# Designing a minibinder against PemK

The surface covered on the growth inhibitor PemK, from Actinomycetes, combines a hydrophobic patch, exposed backbone and a few charged side chains. An 86-residue helical minibinder lays its third helix across this site, flanked by its second and fourth. All structures here are modeled, so read every effect on binding as a prediction rather than a measurement.

Target sequence: MRGDVYRLRAPKDARGHEQSGSRYAVVVQSDDLPLSTWIVAPTSTGRRAASFRPEIEIGSGTTRVLVEQLTVIDPQQRLGEFVGRLSTSELQDVDTALRAVLALD

Starting binder: MSLSKEEREAIRELLKEFIALKKGGASDELLKAVAGRMYVVAEGSEKVKMVILLIYAAVQSKEPFAEEVIEEGVEELIKLLDEMDQ

Each step mutates the current lead, initially the starting binder. Mutations always refer to binder residues.

## Step 1: L53F

Predicted engagement of the target by the L53F variant wanes sharply. In helix 3, L53 sits against target I39, L70, L98 and L102. Phenylalanine keeps these partners and adds target V28, while binder V69 loses target T37. The rigid ring may fit this hydrophobic pocket poorly despite reaching further.

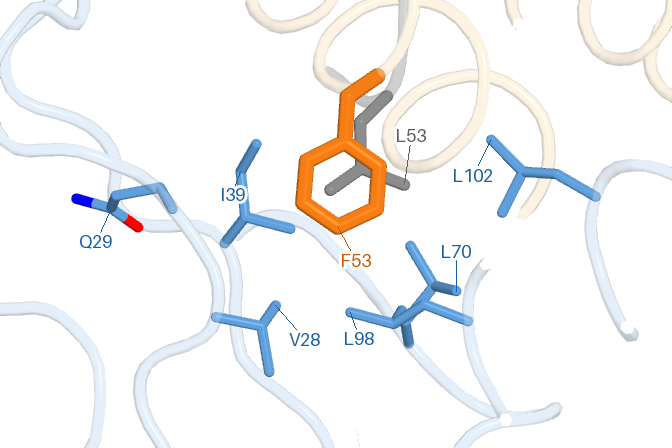
L53F beside target V28, I39, L70, L98 and L102, with the old side chain gray, the new one orange and target residues blue. Dashes in these pictures mark polar contacts in a single prediction; only those that persist from model to model count as bonds in the text.

## Step 2: A57P, A58L, F65D

In comparison to the current lead, the binder carrying A57P, A58L and F65D shows a large loss of predicted affinity. The helix 3 alanines originally touch target L70, T71 and V72, and loop residue F65 covers target T37 and V72 through D74. The variant has no reliable placement. Helix distortion by proline, crowding by leucine and loss of the ring could all contribute.

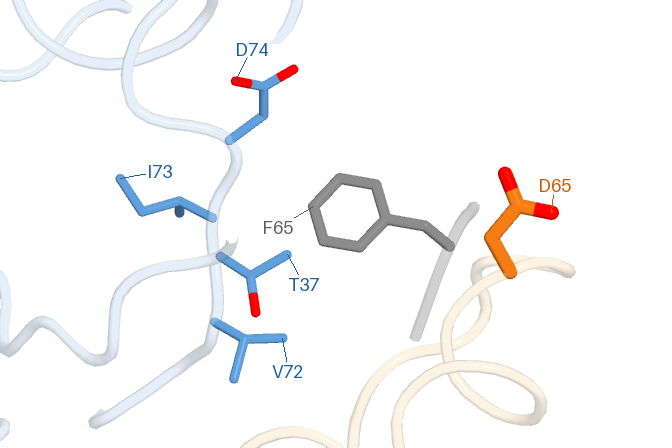
F65D near target T37, V72, I73 and D74, with the variant overlaid on the earlier pose.

## Step 3: K47M

We try K47M; binding holds steady, per the model. This helix 3 lysine only grazes target D32, and methionine grazes D32 and L33. Such a peripheral position apparently needs no charge. The lead stays as it is.

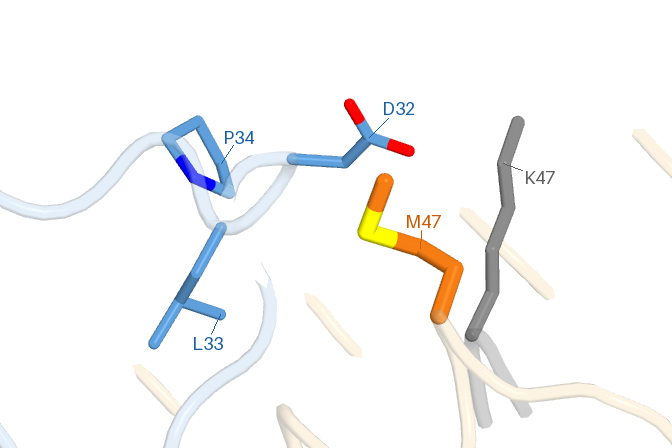
K47M beside target D32, L33 and P34.

## Step 4: E43H, A57P, F65R

Judged against the current lead, E43H, A57P and F65R confer greatly diminished predicted binding. No dependable pose emerges. The mutations remove the acid that pairs loop residue E43 with target R99, put proline inside helix 3, and place a charge where F65 meets target V72 and I73. Their effects cannot be separated.

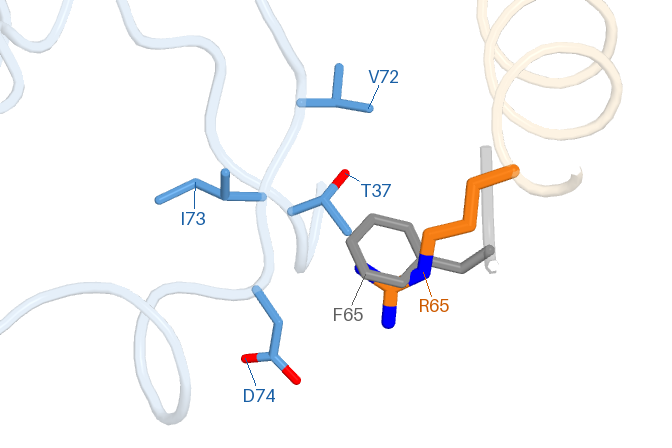
F65R near target T37, V72, I73 and D74.

## Step 5: G36Q, E43D, L54I

With G36Q, E43D and L54I, the modeled binder appears to bind much less tightly. In helix 2, G36 hardly reaches target L102, whereas glutamine contacts L102 and L104 and hydrogen-bonds to the V101 backbone. D43 retains the salt bridge to target R99, and position 54 trades target L35 for L33. Meanwhile, binder L53 loses target L98 and binder Y56 loses target D105, suggesting that the new contacts disturb existing ones.

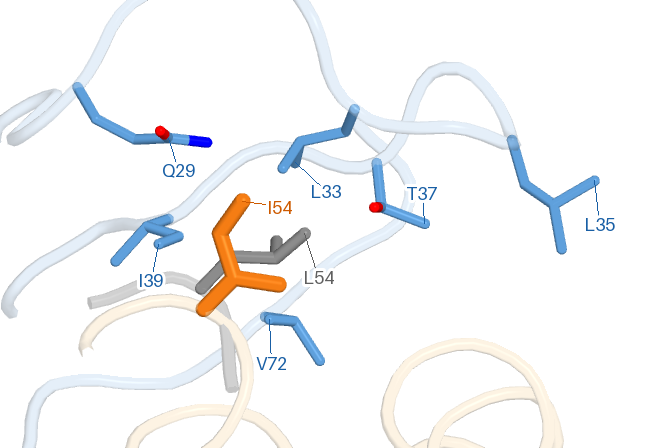
L54I among target L33, L35, T37, I39 and V72.

## Step 6: V40F

Predicted engagement by the V40F variant intensifies. On helix 2, valine touches only target A103, while phenylalanine spans R99, L102 and A103. The broad ring probably covers more nonpolar surface on this target helix. Binder E46 also gains target S30, and binder L54 and V69 gain target V72. This variant becomes the current lead.

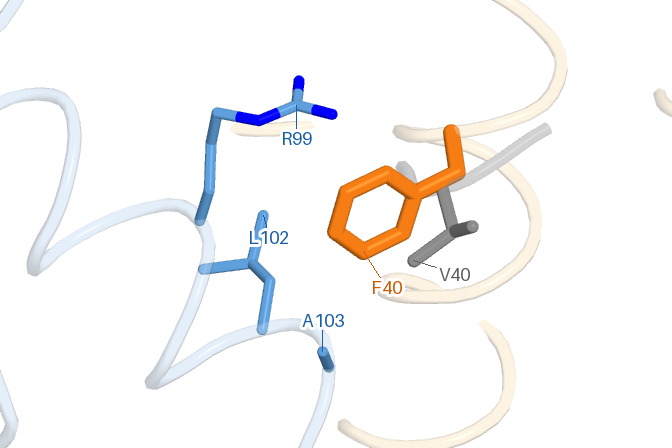
V40F against target R99, L102 and A103.

## Step 7: K32I, A57K, A58Q

Compared with the current lead, the binder carrying K32I, A57K and A58Q shows a steep fall in predicted affinity. In the lead, K32 of helix 2 touches target D105, and the alanines face target L70 through V72. The variant cannot be placed confidently, plausibly because long polar side chains find no room there.

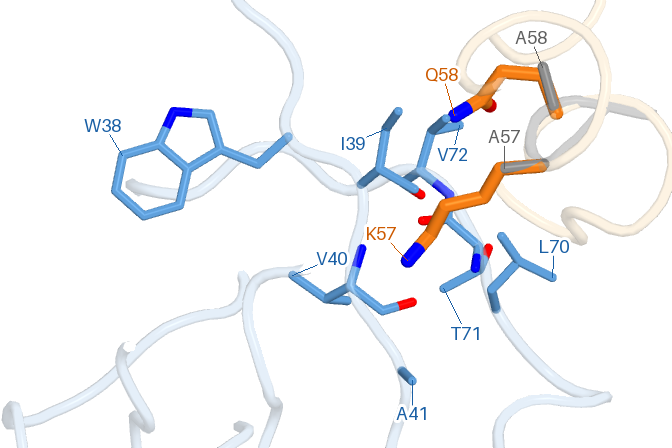
A57K and A58Q near target I39, L70, T71 and V72, with the variant overlaid on the earlier pose.

## Step 8: A58V

We try A58V; binding drops steeply, per the model. Both residues contact target V72, and binder F65 regains it. However, binder Q60 loses its hydrogen bonds to the target E68 and L70 backbone, and binder Y56 loses L70. The branched valine may nudge helix 3 out of position.

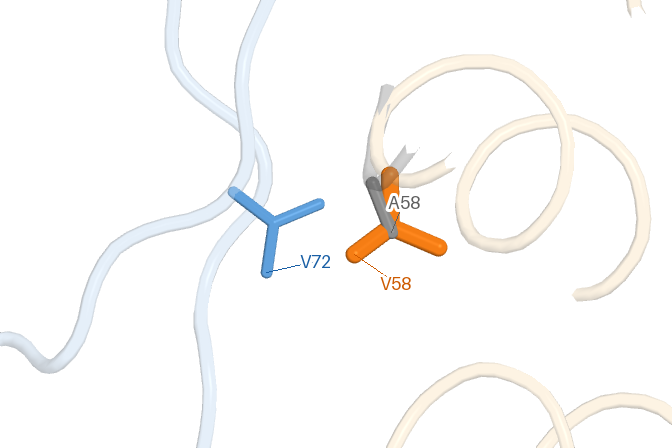
A58V facing target V72.

## Step 9: A57L

Judged against the current lead, A57L confers far weaker predicted binding. Alanine rests on target L70 and T71, but leucine yields no trustworthy pose. This single mutation suggests that even a hydrophobic side chain must be small here.

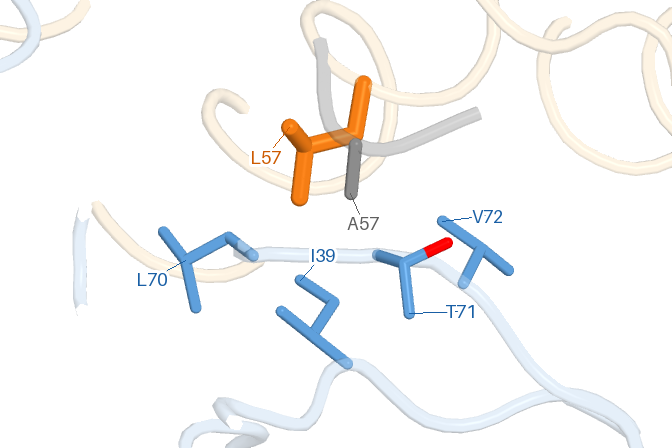
A57L near target I39, L70, T71 and V72.

## Step 10: L54V

With L54V, the modeled binder appears to bind about as tightly. The shorter valine keeps target L33, L35 and I39 and gives up V72, a contact that seems dispensable at this helix 3 position. The lead retains leucine.

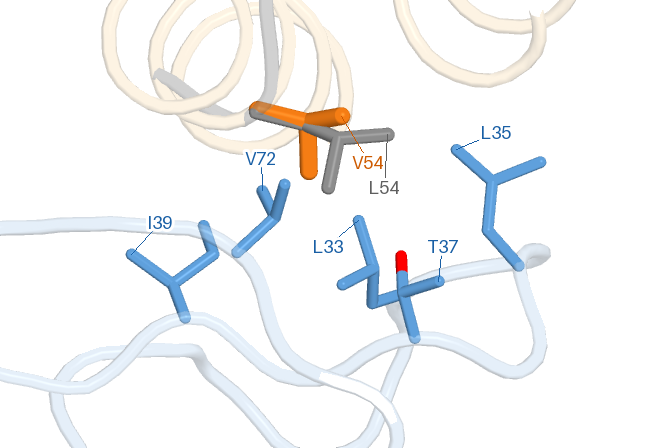
L54V among target L33, L35, I39 and V72.

## Step 11: E43D, L54V, A57M

Predicted engagement by the E43D, L54V and A57M variant wanes severely. Without a credible pose, the lead's contacts to target R99, I39 and L70 cannot be followed. Since L54V is tolerated alone, crowding by methionine at 57 is the likeliest cause, although E43D may contribute.

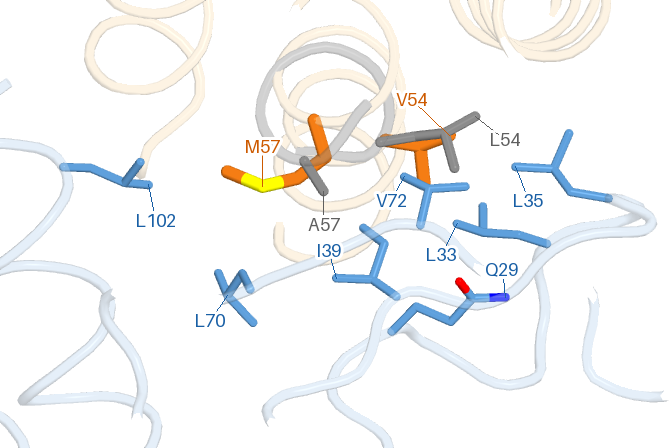
L54V and A57M near target L35, I39, L70 and V72.

## Step 12: F40K, F65N, V69T

In comparison to the current lead, the binder carrying F40K, F65N and V69T shows essentially no change in predicted affinity. K40 keeps target A103 but loses R99 and L102. N65 merely brushes target T37 and D74, while T69 in helix 4 preserves valine's contacts with target T37 and V72.

Binder M50 gains target L33 and binder L54 gains target T37, which may compensate. Neither ring appears indispensable in this combination, but the lead keeps both.

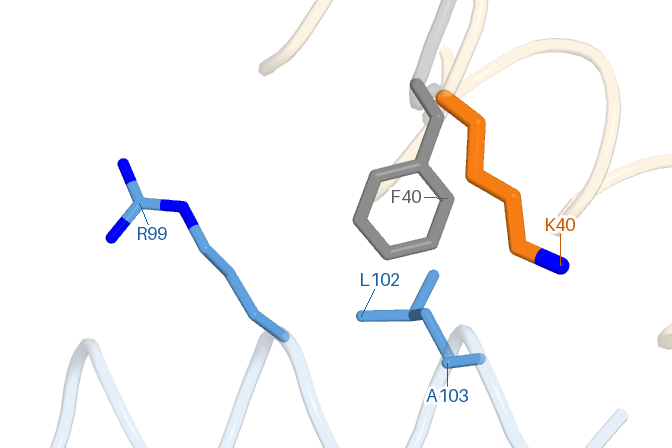
F40K beside target R99, L102 and A103.

## Step 13: F40V, Y56L, E72V

We try F40V, Y56L and E72V; binding drops heavily, per the model. Position 40 again reaches only target A103. In helix 3, replacing Y56 preserves contact with target L102 but loses L70 and the hydrogen bond to D105, which leucine cannot form. In helix 4, valine at 72 meets target P34 and L35, where glutamate only skimmed L35. That gain apparently cannot offset the losses around the target helix.

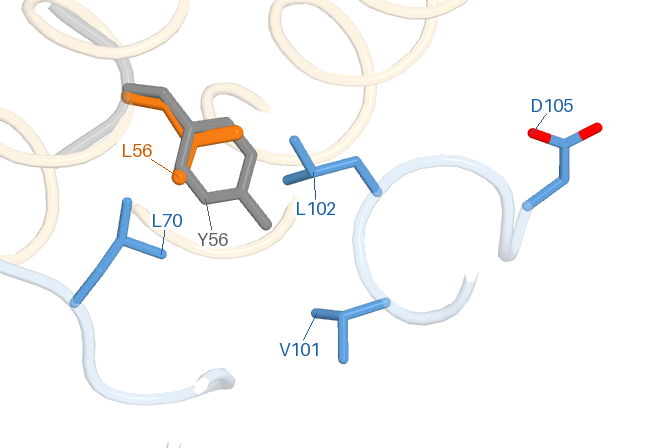
Y56L near target L70, V101, L102 and D105.

## Step 14: K32Y

Judged against the current lead, K32Y confers diminished predicted binding. Lysine lies against target D105, whereas tyrosine makes no lasting target contact. Losing a favorable charge is one candidate explanation, but this mutation also adds a bulky ring.

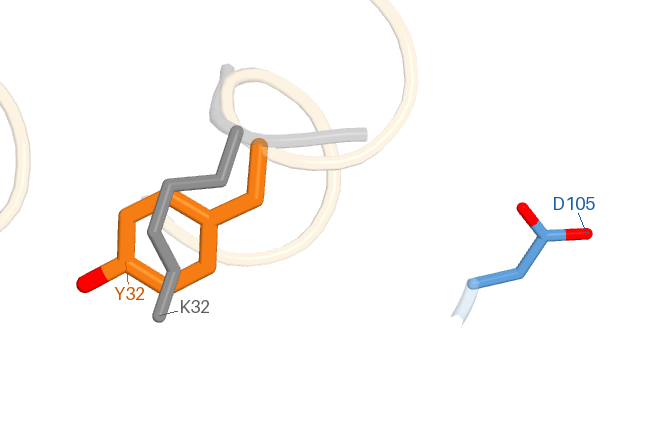
K32Y near target D105.

## Step 15: K32E

With K32E, the modeled binder appears to bind about as tightly, and the lead is unchanged. Glutamate replaces the lysine contact with a like charge near target D105, while binder Q60 gains target L70 and binder L54 loses target V72. Positive charge therefore seems unnecessary at 32, and the contacts leave tyrosine's penalty unexplained.

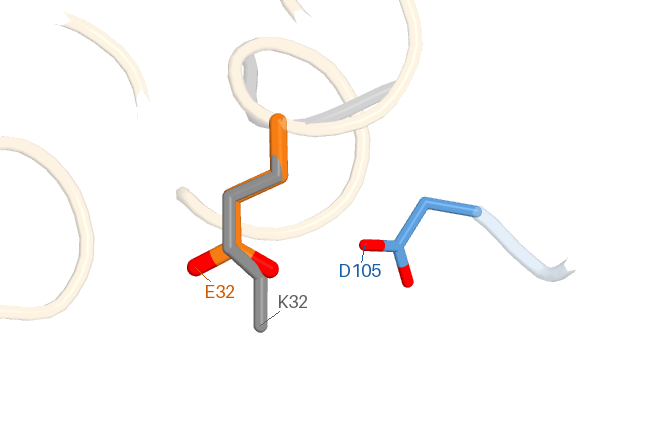
K32E near target D105.

## Step 16: E43L, V51N, E63D

Predicted engagement by the E43L, V51N and E63D variant wanes. Both loop salt bridges disappear: leucine cannot pair with target R99, and aspartate is perhaps too short for target R78. In helix 3, position 51 exchanges contact with target P34 for a glancing touch on L33. Any of these changes could matter.

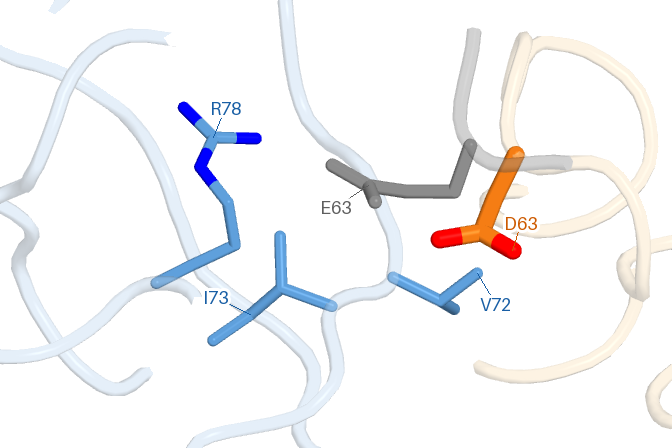
E63D near target V72, I73 and R78.

## Step 17: A57F

Compared with the current lead, the binder carrying A57F shows a large loss of predicted affinity. Alanine's fit against target L70 and T71 gives way to an uncertain pose. As with leucine, the helix probably lies too close to the target to accept the bulk.

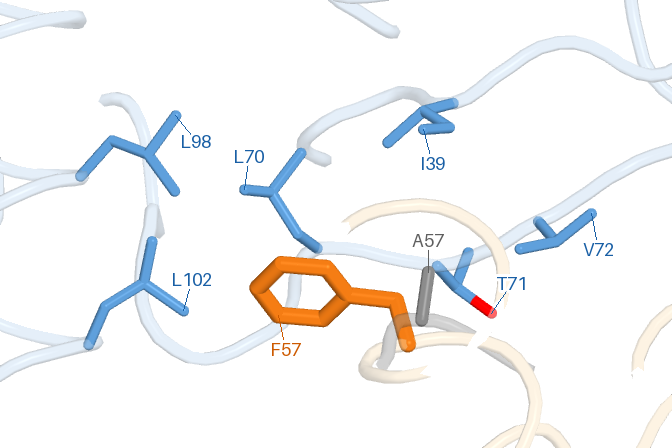
A57F near target I39, L70, T71 and V72.

## Step 18: L53M

We try L53M; binding drops, per the model. Methionine keeps target I39, L70 and L98 but exchanges L102 for V28, and binder F40 loses target R99 and L102. Both replacements at 53 reach V28 and fare worse, suggesting that leucine's shape matters more than extra reach.

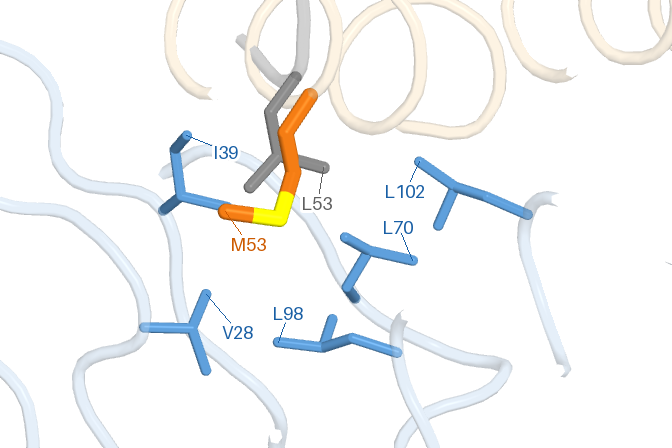
L53M among target V28, I39, L70, L98 and L102.

## Step 19: L54Y, Q60N, E76L

Judged against the current lead, L54Y, Q60N and E76L confer improved predicted binding. Y54 gives up target L33, keeps L35, I39 and V72, and hydrogen-bonds to both the side chain and backbone of T37. N60 preserves glutamine's bonds to the target E68 and L70 backbone. In helix 4, position 76 leaves target P34 and only grazes L35.

Binder M50 and V51 pick up target L33, and binder E72 hydrogen-bonds to target S36, although contacts with target S30 are lost. Tyrosine's hydroxyl plausibly suits the polar border of this hydrophobic patch, but no variant isolates its contribution. All three mutations are carried forward.

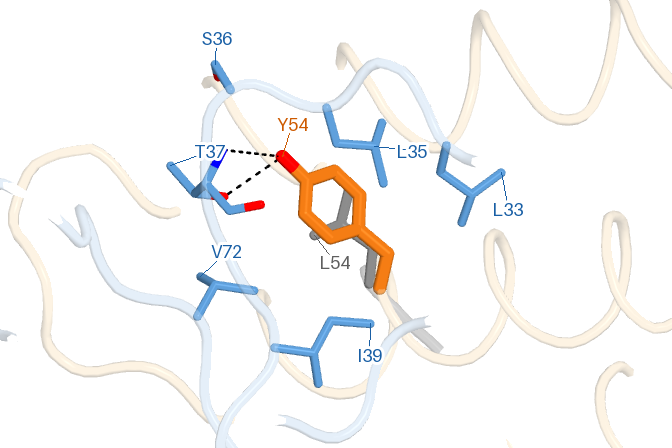
L54Y among target L35, S36, T37, I39 and V72.

## What this target wants from a binder

The best design overall carries V40F, L54Y, Q60N and E76L. It has a confidently modeled interface and is predicted to bind better than the starting binder.

Final binder: MSLSKEEREAIRELLKEFIALKKGGASDELLKAVAGRMYFVAEGSEKVKMVILYIYAAVNSKEPFAEEVIEEGVELLIKLLDEMDQ

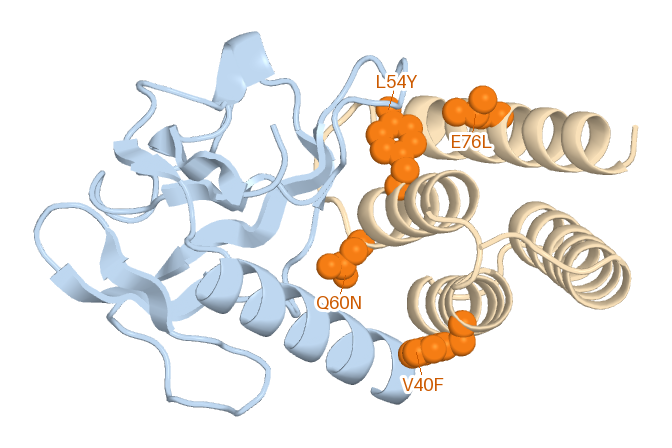
The final complex, with the target pale blue, the binder pale orange and side chains that differ from the start as orange spheres.

The predictions favor a closely fitted helix 3: leucine at binder position 53 against target L70, L98 and L102, and alanines at 57 and 58 against target L70 through V72. On helix 2, phenylalanine at 40 is favored over valine for covering the target helix.

Around this core, the preferred design uses tyrosine at 54 to combine packing with hydrogen bonds to target T37, tyrosine at 56 against target L102, an amide at 60 for the target backbone, and glutamates at 43 and 63 for target R99 and R78. Support for these choices comes largely from combined mutations, so it is less certain.

Positions 47, 65 and 69 look more forgiving, as does the charge at 32. The predictions disfavor tyrosine at 32, phenylalanine or methionine at 53 and, above all, added bulk at 57 or 58.